# Reading a Binder Interface, Swap by Swap

On one loop of this target sits an aspartate that a binder can grip with its own backbone. Close by lies a greasy patch ringed with aromatic residues. A good binder has to serve both.

The target is a DUF4303 domain-containing protein from Gammaproteobacteria. Every structure and binding outcome here is computed; none has been measured in a laboratory.

Target sequence: MSFQKLQQKIVAAGKKAFPAIRAQHPDEQFYFFGLYTSGSYSYVTPTCSTYQGLKEVVEAYQTEAYFAAMPKDELVKSLKWSPCDSPLHTEGEDYFEELDAELLFIDEELDRLYSGKPDEKEVDAFVHQIENCLIQAMKELDAAGVFGTPEERAQVTLGIMMGDQSTEDRIRFVKALNPPDLAEQFVLDQAEF

Starting binder, a 63-residue minibinder: LIKSIEVRNSEDPNELIAILELKNGEIRTSNVPKSTFGGKFSDLGLTFRDQYEIKSALKEYLQ

Here is the predicted structure of the unmutated complex.
């Protein structure tokens, strides 16, 4: 099993999933498309967000007194880039179903690397190979035009995300996948609370 | 996702122990850096509310 085969399978799934997602929501304006995974890399699914979905989730949060009292701009920025809050999170995941088998070699290697006394350099090197596989898959999908016309792509941010992801990591992925102006705007939207 | 959060001191002075009881009954425990208050529950699909609740519990414990 190789990262080249995994990359090819992610691209094949994404070429089906992302156009289907866009076709199912023709009256919505997308601002984010990404791959969603876990810290153990046990799955890869699509995730995406629209401004219409963002409005819905902001309004839902504001029914709760604490979030209603929060400055709206801070709440909006926090929810804008929170994939698990998106109403469209994991939409299209059925196209990625076959990847579970392709991810087994990652699980086996991580188990090996963490057995006994893990070598931090070996772990980091392997994790970077996984990250590069995901980055290259998203770059290949982008080159294939699955995220819209050139005009639409200019208004959409691409990323790789997971549940409890550091701000540093999410910025690194966005810088790898987007033109500098989109990446810079993403950085300005990051807030610490 | 999260039913309750318990925080305890860690043997490492730069960390805290966060103990999450999930609504499905599962318990998740991790050492969490004081510098970030996060990054240790990456296998959970955390919403902004979930992340806010964890960080708030950790910050409140240190006060």

The aspartate is the target's D164. In the starting model, the backbones of the binder's loop residues G39, K40 and F41 hydrogen-bond to it. The binder's D43 bonds to the target's S38 and S40, while F48, on the binder's first helix, fills the greasy patch. The start is the first current lead, and each step tests swaps on whichever design leads at that point.

## Y52D

Problem: Would you expect Y52D, on the binder's first helix, to loosen this binder's hold on the target?

Solution: Yes, the model predicts a much looser hold, so the start stays the current lead. Y52 hydrogen-bonds to the target's Y66 and packs against Y66, F67 and F193. With D52 the model finds no placement it trusts, so no new contacts can be read. A likely reason is that a small, charged side chain cannot replace an aromatic ring among aromatic neighbors.

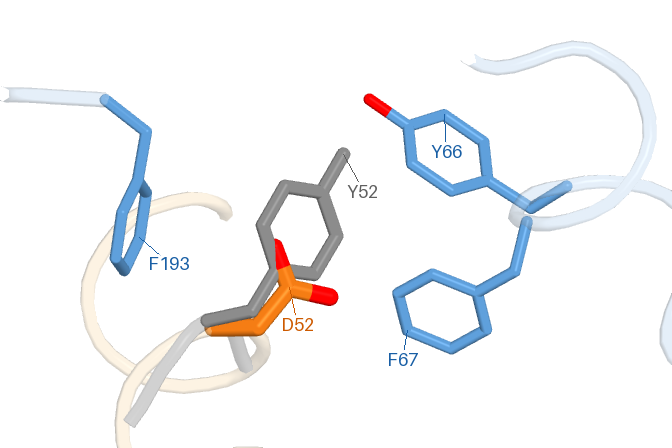
Y52D laid onto the earlier design's pose, near the target's Y66, F67 and F193; the old side chain is gray, the new one orange and the target's residues blue. These views use one predicted model apiece and draw its polar contacts as dashes; the text follows the consensus of the predictions, so the two can differ.

## I5Y + F48Y

Problem: What would you expect if I5Y + F48Y, one swap on a strand and one on the first helix, were applied to the binder and then tested against the target?

Solution: Expect weaker binding, by the model's prediction; the start still leads. I5 has no steady target contact. F48 packs on the target's Y61, F67, M70, L75, S78, L79 and F193. The new pose is too uncertain to read. The added hydroxyl at 48 may sit poorly in a greasy patch, but the two swaps came together, so neither can be blamed alone.

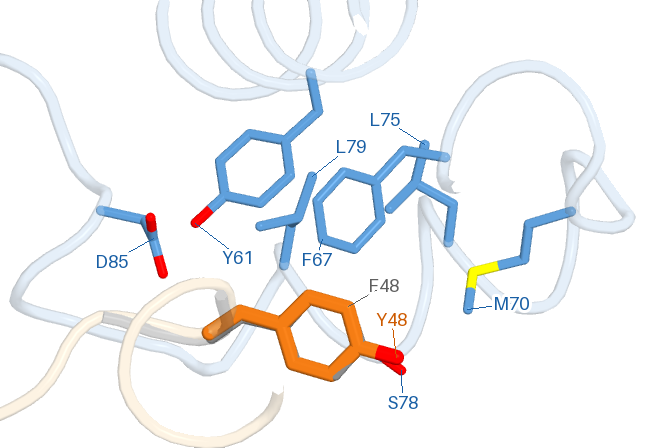
F48Y beside the target's Y61, F67, M70, L75, S78, L79 and D85.

## S35E + R49K

Problem: Is binding gained or reduced with S35E + R49K, the first in a loop and the second on the first helix?

Solution: Gained, the model predicts, and the double swap becomes the current lead. Position 35 has no steady target contact before or after. K49 keeps what R49 had: a backbone hydrogen bond to the target's Y61, packing on Y61 and F67, and a salt bridge with E64. Lysine's positive charge plausibly preserves that bridge, but the contacts don't show where the gain comes from, or which swap brings it.

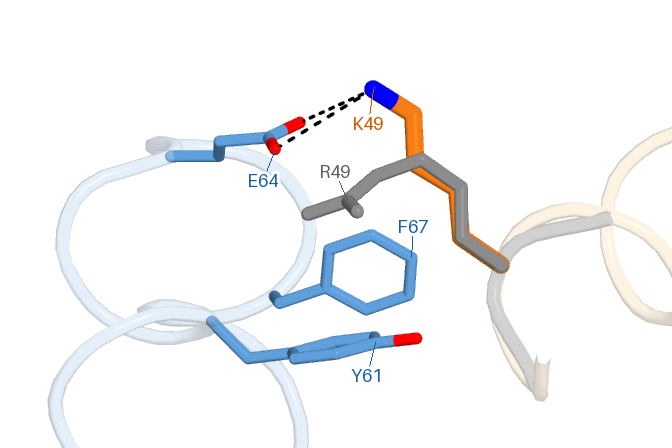
R49K beside the target's Y61, E64 and F67.

## L44R

Problem: Before I put L44R, a loop swap, on the order sheet, tell me: does it hurt binding to the target?

Solution: Yes, predicted binding suffers, and the lead is unchanged. L44 only grazes the target's Y36, G163 and D164. R44 reaches further, packing on Y43 and T90 and forming a salt bridge with E93. Yet the whole pose shifts, and the backbone bonds from G39, K40 and F41 to the target's D164 disappear. The new charge pair probably doesn't repay that loss.

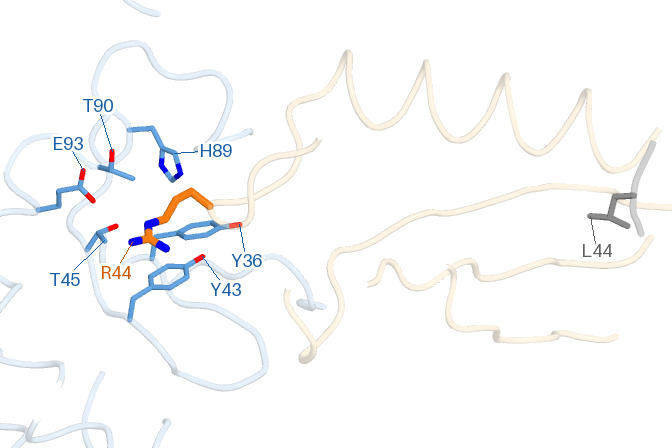
L44R, with the old binder laid onto the new pose, near the target's Y36, Y43, T45, H89, T90 and E93.

## L44V

Problem: Would you expect L44V, a milder change at the same loop position, to loosen this binder's hold on the target?

Solution: Yes, it is predicted to loosen, and the S35E + R49K design still leads. V44 grazes the target's Y36 and G163 but no longer D164. Nearby, the binder's F41 stops packing on D164, and L46 loses a backbone bond to G163. Valine is smaller than leucine, which may leave this stretch of loop less well supported.

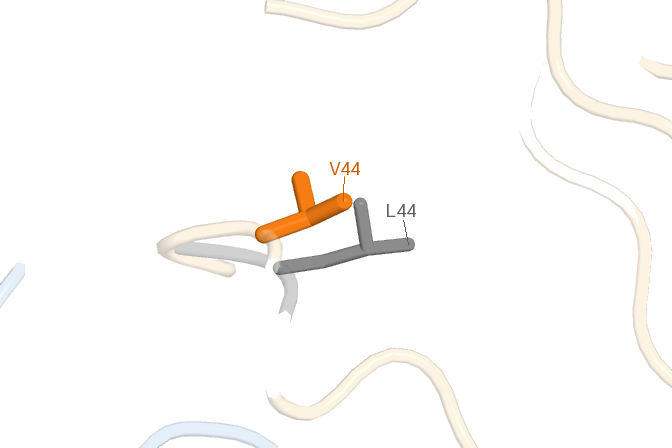
L44V, where no target residue is close enough to be drawn.

## G45W

Problem: What would you expect if G45W, next along the loop, were applied to the binder and then tested against the target?

Solution: Expect much weaker binding, the model suggests; the lead stands. G45 lightly touches the target's Y36, C84 and G163. With W45 no reliable pose emerges. The likeliest reason is bulk: glycine has no side chain, and tryptophan has the largest of all.

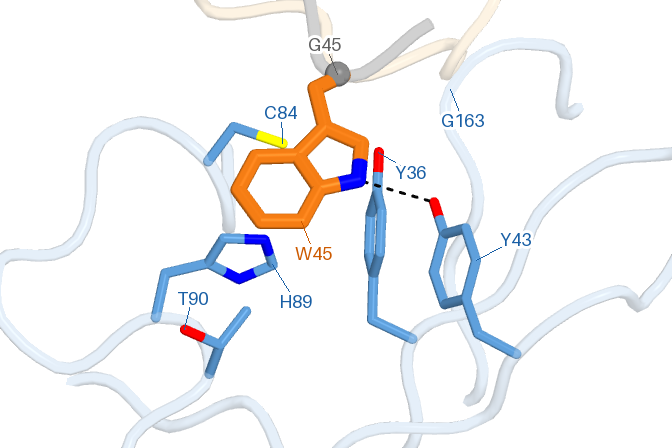
G45W near the target's Y36, Y43, C84, H89, T90 and G163.

## K49I

Problem: Is binding gained or reduced with K49I, on the first helix?

Solution: Reduced, according to the model, so K49 stays in the lead. I49 keeps the backbone bond to the target's Y61 and the packing on Y61 and F67, but the salt bridge with E64 is gone. Isoleucine carries no charge to pair with that glutamate, which plausibly accounts for much of the loss. Some neighboring contacts from the binder's L46, F48 and Y52 go too.

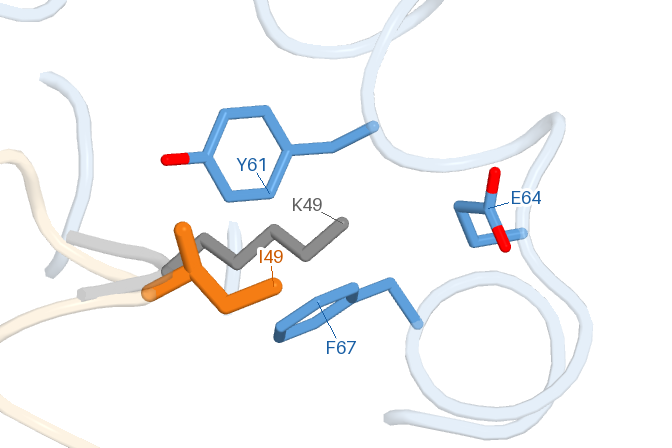
K49I beside the target's Y61, E64 and F67.

## Q51R

Problem: Before I put Q51R, also on the first helix, on the order sheet, tell me: does it hurt binding to the target?

Solution: No, it is predicted to help, and Q51R joins the current lead. Q51's side chain bonds to the backbone of the target's G163. R51 keeps that bond and adds one to the side chain of S82. Arginine's longer, polar side chain probably lets it serve both partners. The binder's L46 does lose a backbone bond to G163.

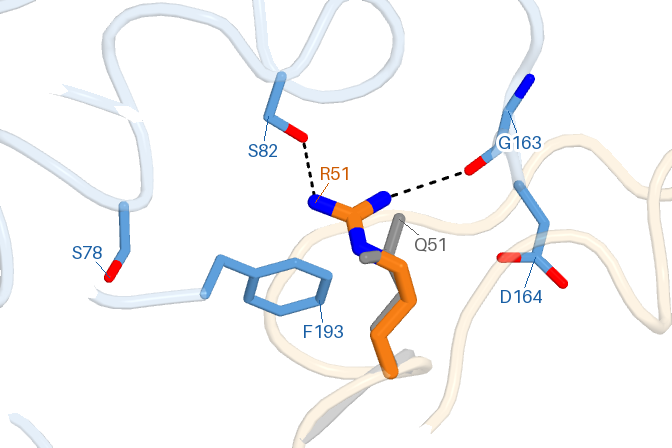
Q51R near the target's S78, S82, G163, D164 and F193.

## L44R, on the new lead

Problem: Would you expect L44R, now alongside R51, to loosen this binder's hold on the target?

Solution: Yes, and the predicted loss is large; the lead is kept. As before, R44 pairs with the target's E93 and the pose shifts. The backbone bonds from the binder's G39 and K40 to D164 vanish again. The same inference holds: one distant charge pair seems a poor trade for the loop's grip.

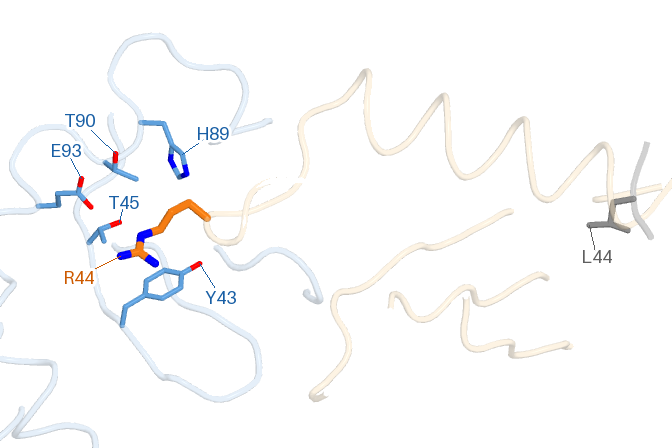
L44R on the newer lead, with the old binder laid onto the new pose, near the target's Y43, T45, H89, T90 and E93.

## F41S

Problem: What would you expect if F41S, in the loop, were applied to the binder and then tested against the target?

Solution: Expect far weaker binding, by prediction; F41 stays in the lead. F41 packs on the target's D164 and bonds to it through its backbone. With S41 the model offers no pose worth trusting. Serine is small and polar, so the lost bulk is a plausible cause.

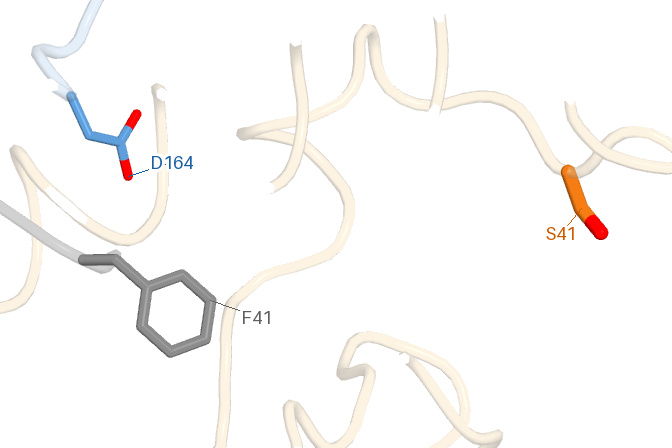
F41S laid onto the earlier design's pose, beside the target's D164.

## F41M + F48M

Problem: Is binding gained or reduced with F41M + F48M, one swap in the loop and one on the first helix?

Solution: Reduced, and heavily, in the model's view; the lead holds. M41 keeps its backbone bond to the target's D164 but no longer packs on it. M48 still touches every residue of the greasy patch that F48 did. Losing two aromatic rings may be the cause, though the pair cannot be separated here.

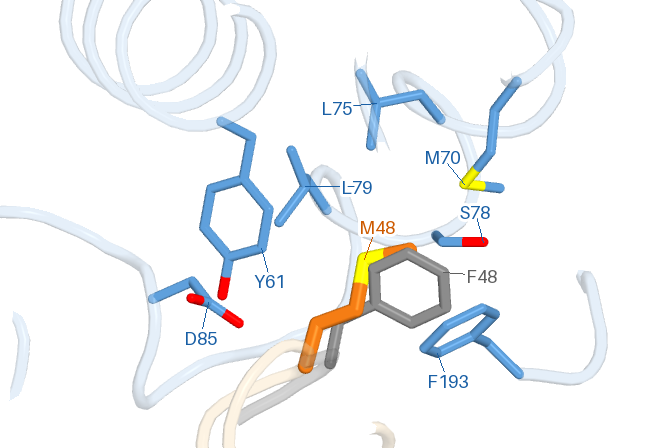
F48M among the target's Y61, M70, L75, S78, L79, D85 and F193.

## G45D

Problem: Before I put G45D, in the loop, on the order sheet, tell me: does it hurt binding to the target?

Solution: No, the model expects it to help, and G45D enters the current lead. Where G45 made only light contact, D45 hydrogen-bonds to the target's Y36 and Y43 and packs on Y36. A compact, polar side chain probably suits these two tyrosine hydroxyls.

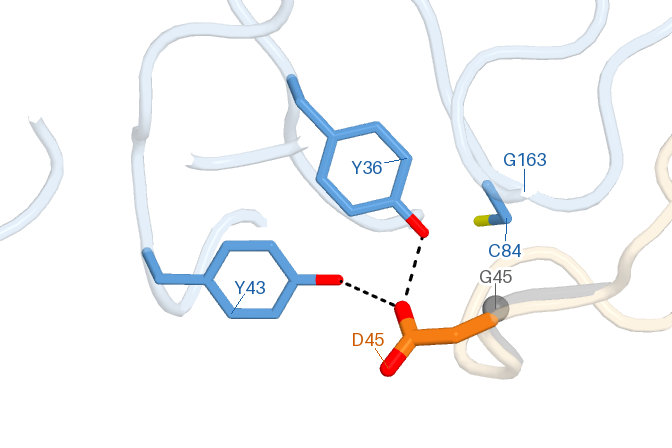
G45D near the target's Y36, Y43, C84 and G163.

## L44I

Problem: Would you expect L44I, a same-sized swap in the loop, to loosen this binder's hold on the target?

Solution: Yes, it is predicted to loosen, and L44 remains in the lead. I44 grazes the same target residues: Y36, G163 and D164. Elsewhere, the binder's Y52 loses its hydrogen bond to Y66, while R51 gains packing on D164. The contacts at position 44 itself don't explain the result.

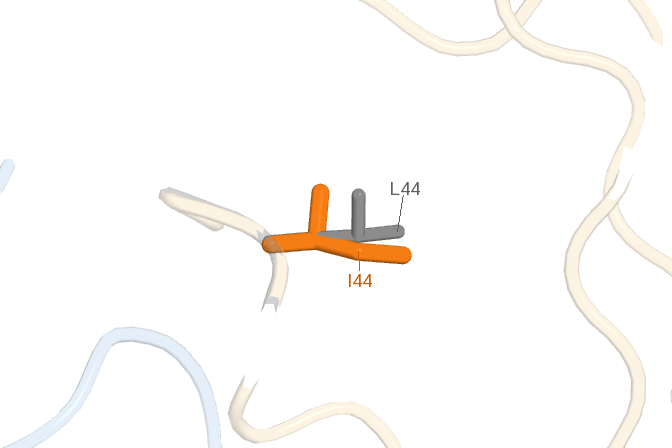
L44I, where no target residue is close enough to be drawn.

## L46F

Problem: What would you expect if L46F, in the loop, were applied to the binder and then tested against the target?

Solution: Expect much weaker binding, the model says; the lead is unchanged. L46 packs on the target's D164, and F46 packs on both G163 and D164. On paper that is more contact, so the contact list doesn't explain the drop.

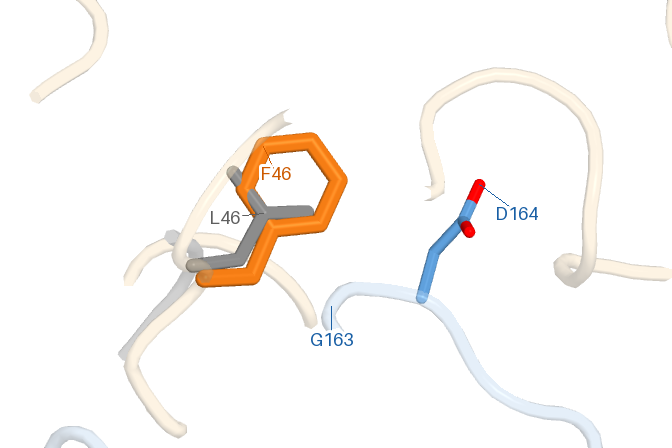
L46F beside the target's G163 and D164.

## K40H

Problem: Is binding gained or reduced with K40H, in the loop?

Solution: Neither; predicted binding is about the same, and K40 is retained. Both residues make one contact, a backbone hydrogen bond to the target's D164. Since the side chain isn't part of that bond, changing it plausibly matters little.

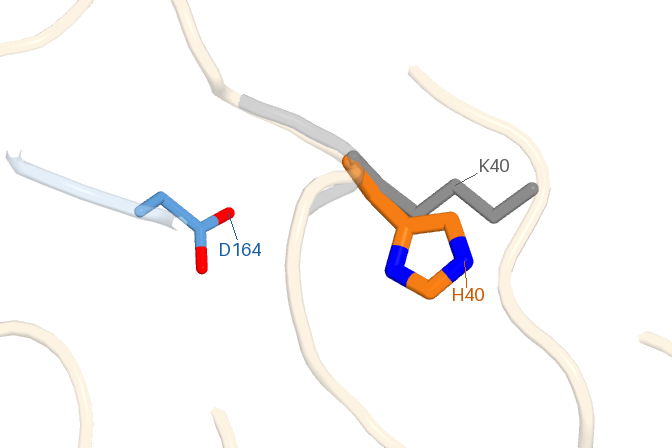
K40H beside the target's D164.

## The final design

The last lead carries S35E, R49K, Q51R and G45D, and is predicted to bind far better than the start.

Final binder sequence: LIKSIEVRNSEDPNELIAILELKNGEIRTSNVPKETFGGKFSDLDLTFKDRYEIKSALKEYLQ

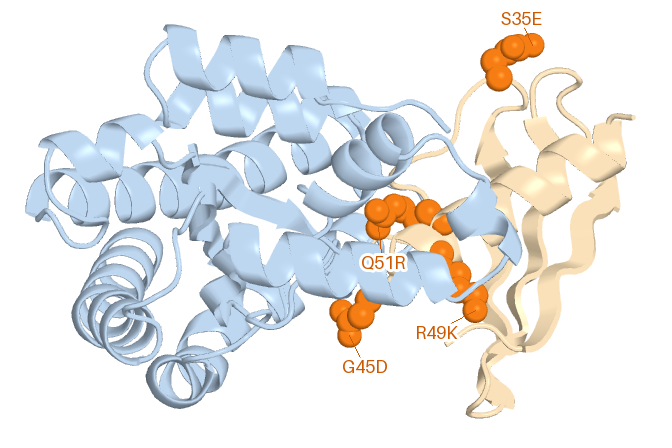
The whole final complex, with the target pale blue, the binder pale orange, and the side chains that differ from the start as orange spheres.

## What this target wants from a binder

The predictions favor a loop that keeps its backbone on the target's D164. Position 40 tolerates at least lysine or histidine. Position 41 seems to want phenylalanine: serine alone fares far worse, and methionine does too, though only tested alongside F48M. Keep leucine at 44 and 46, even where the contacts don't say why. At 45, choose a compact acid that can reach Y36 and Y43, and avoid tryptophan.

On the helix, keep an aromatic ring at 52, where aspartate fares far worse. Phenylalanine is the safest choice at 48, though both alternatives there were tested with a second swap. Position 49 wants a positive charge facing E64; whether lysine beats arginine is unsettled, because R49K came with S35E. At 51, a long side chain that can bond to both S82 and the backbone of G163 is favored.

Above all, be wary of a new contact that pulls the loop off D164.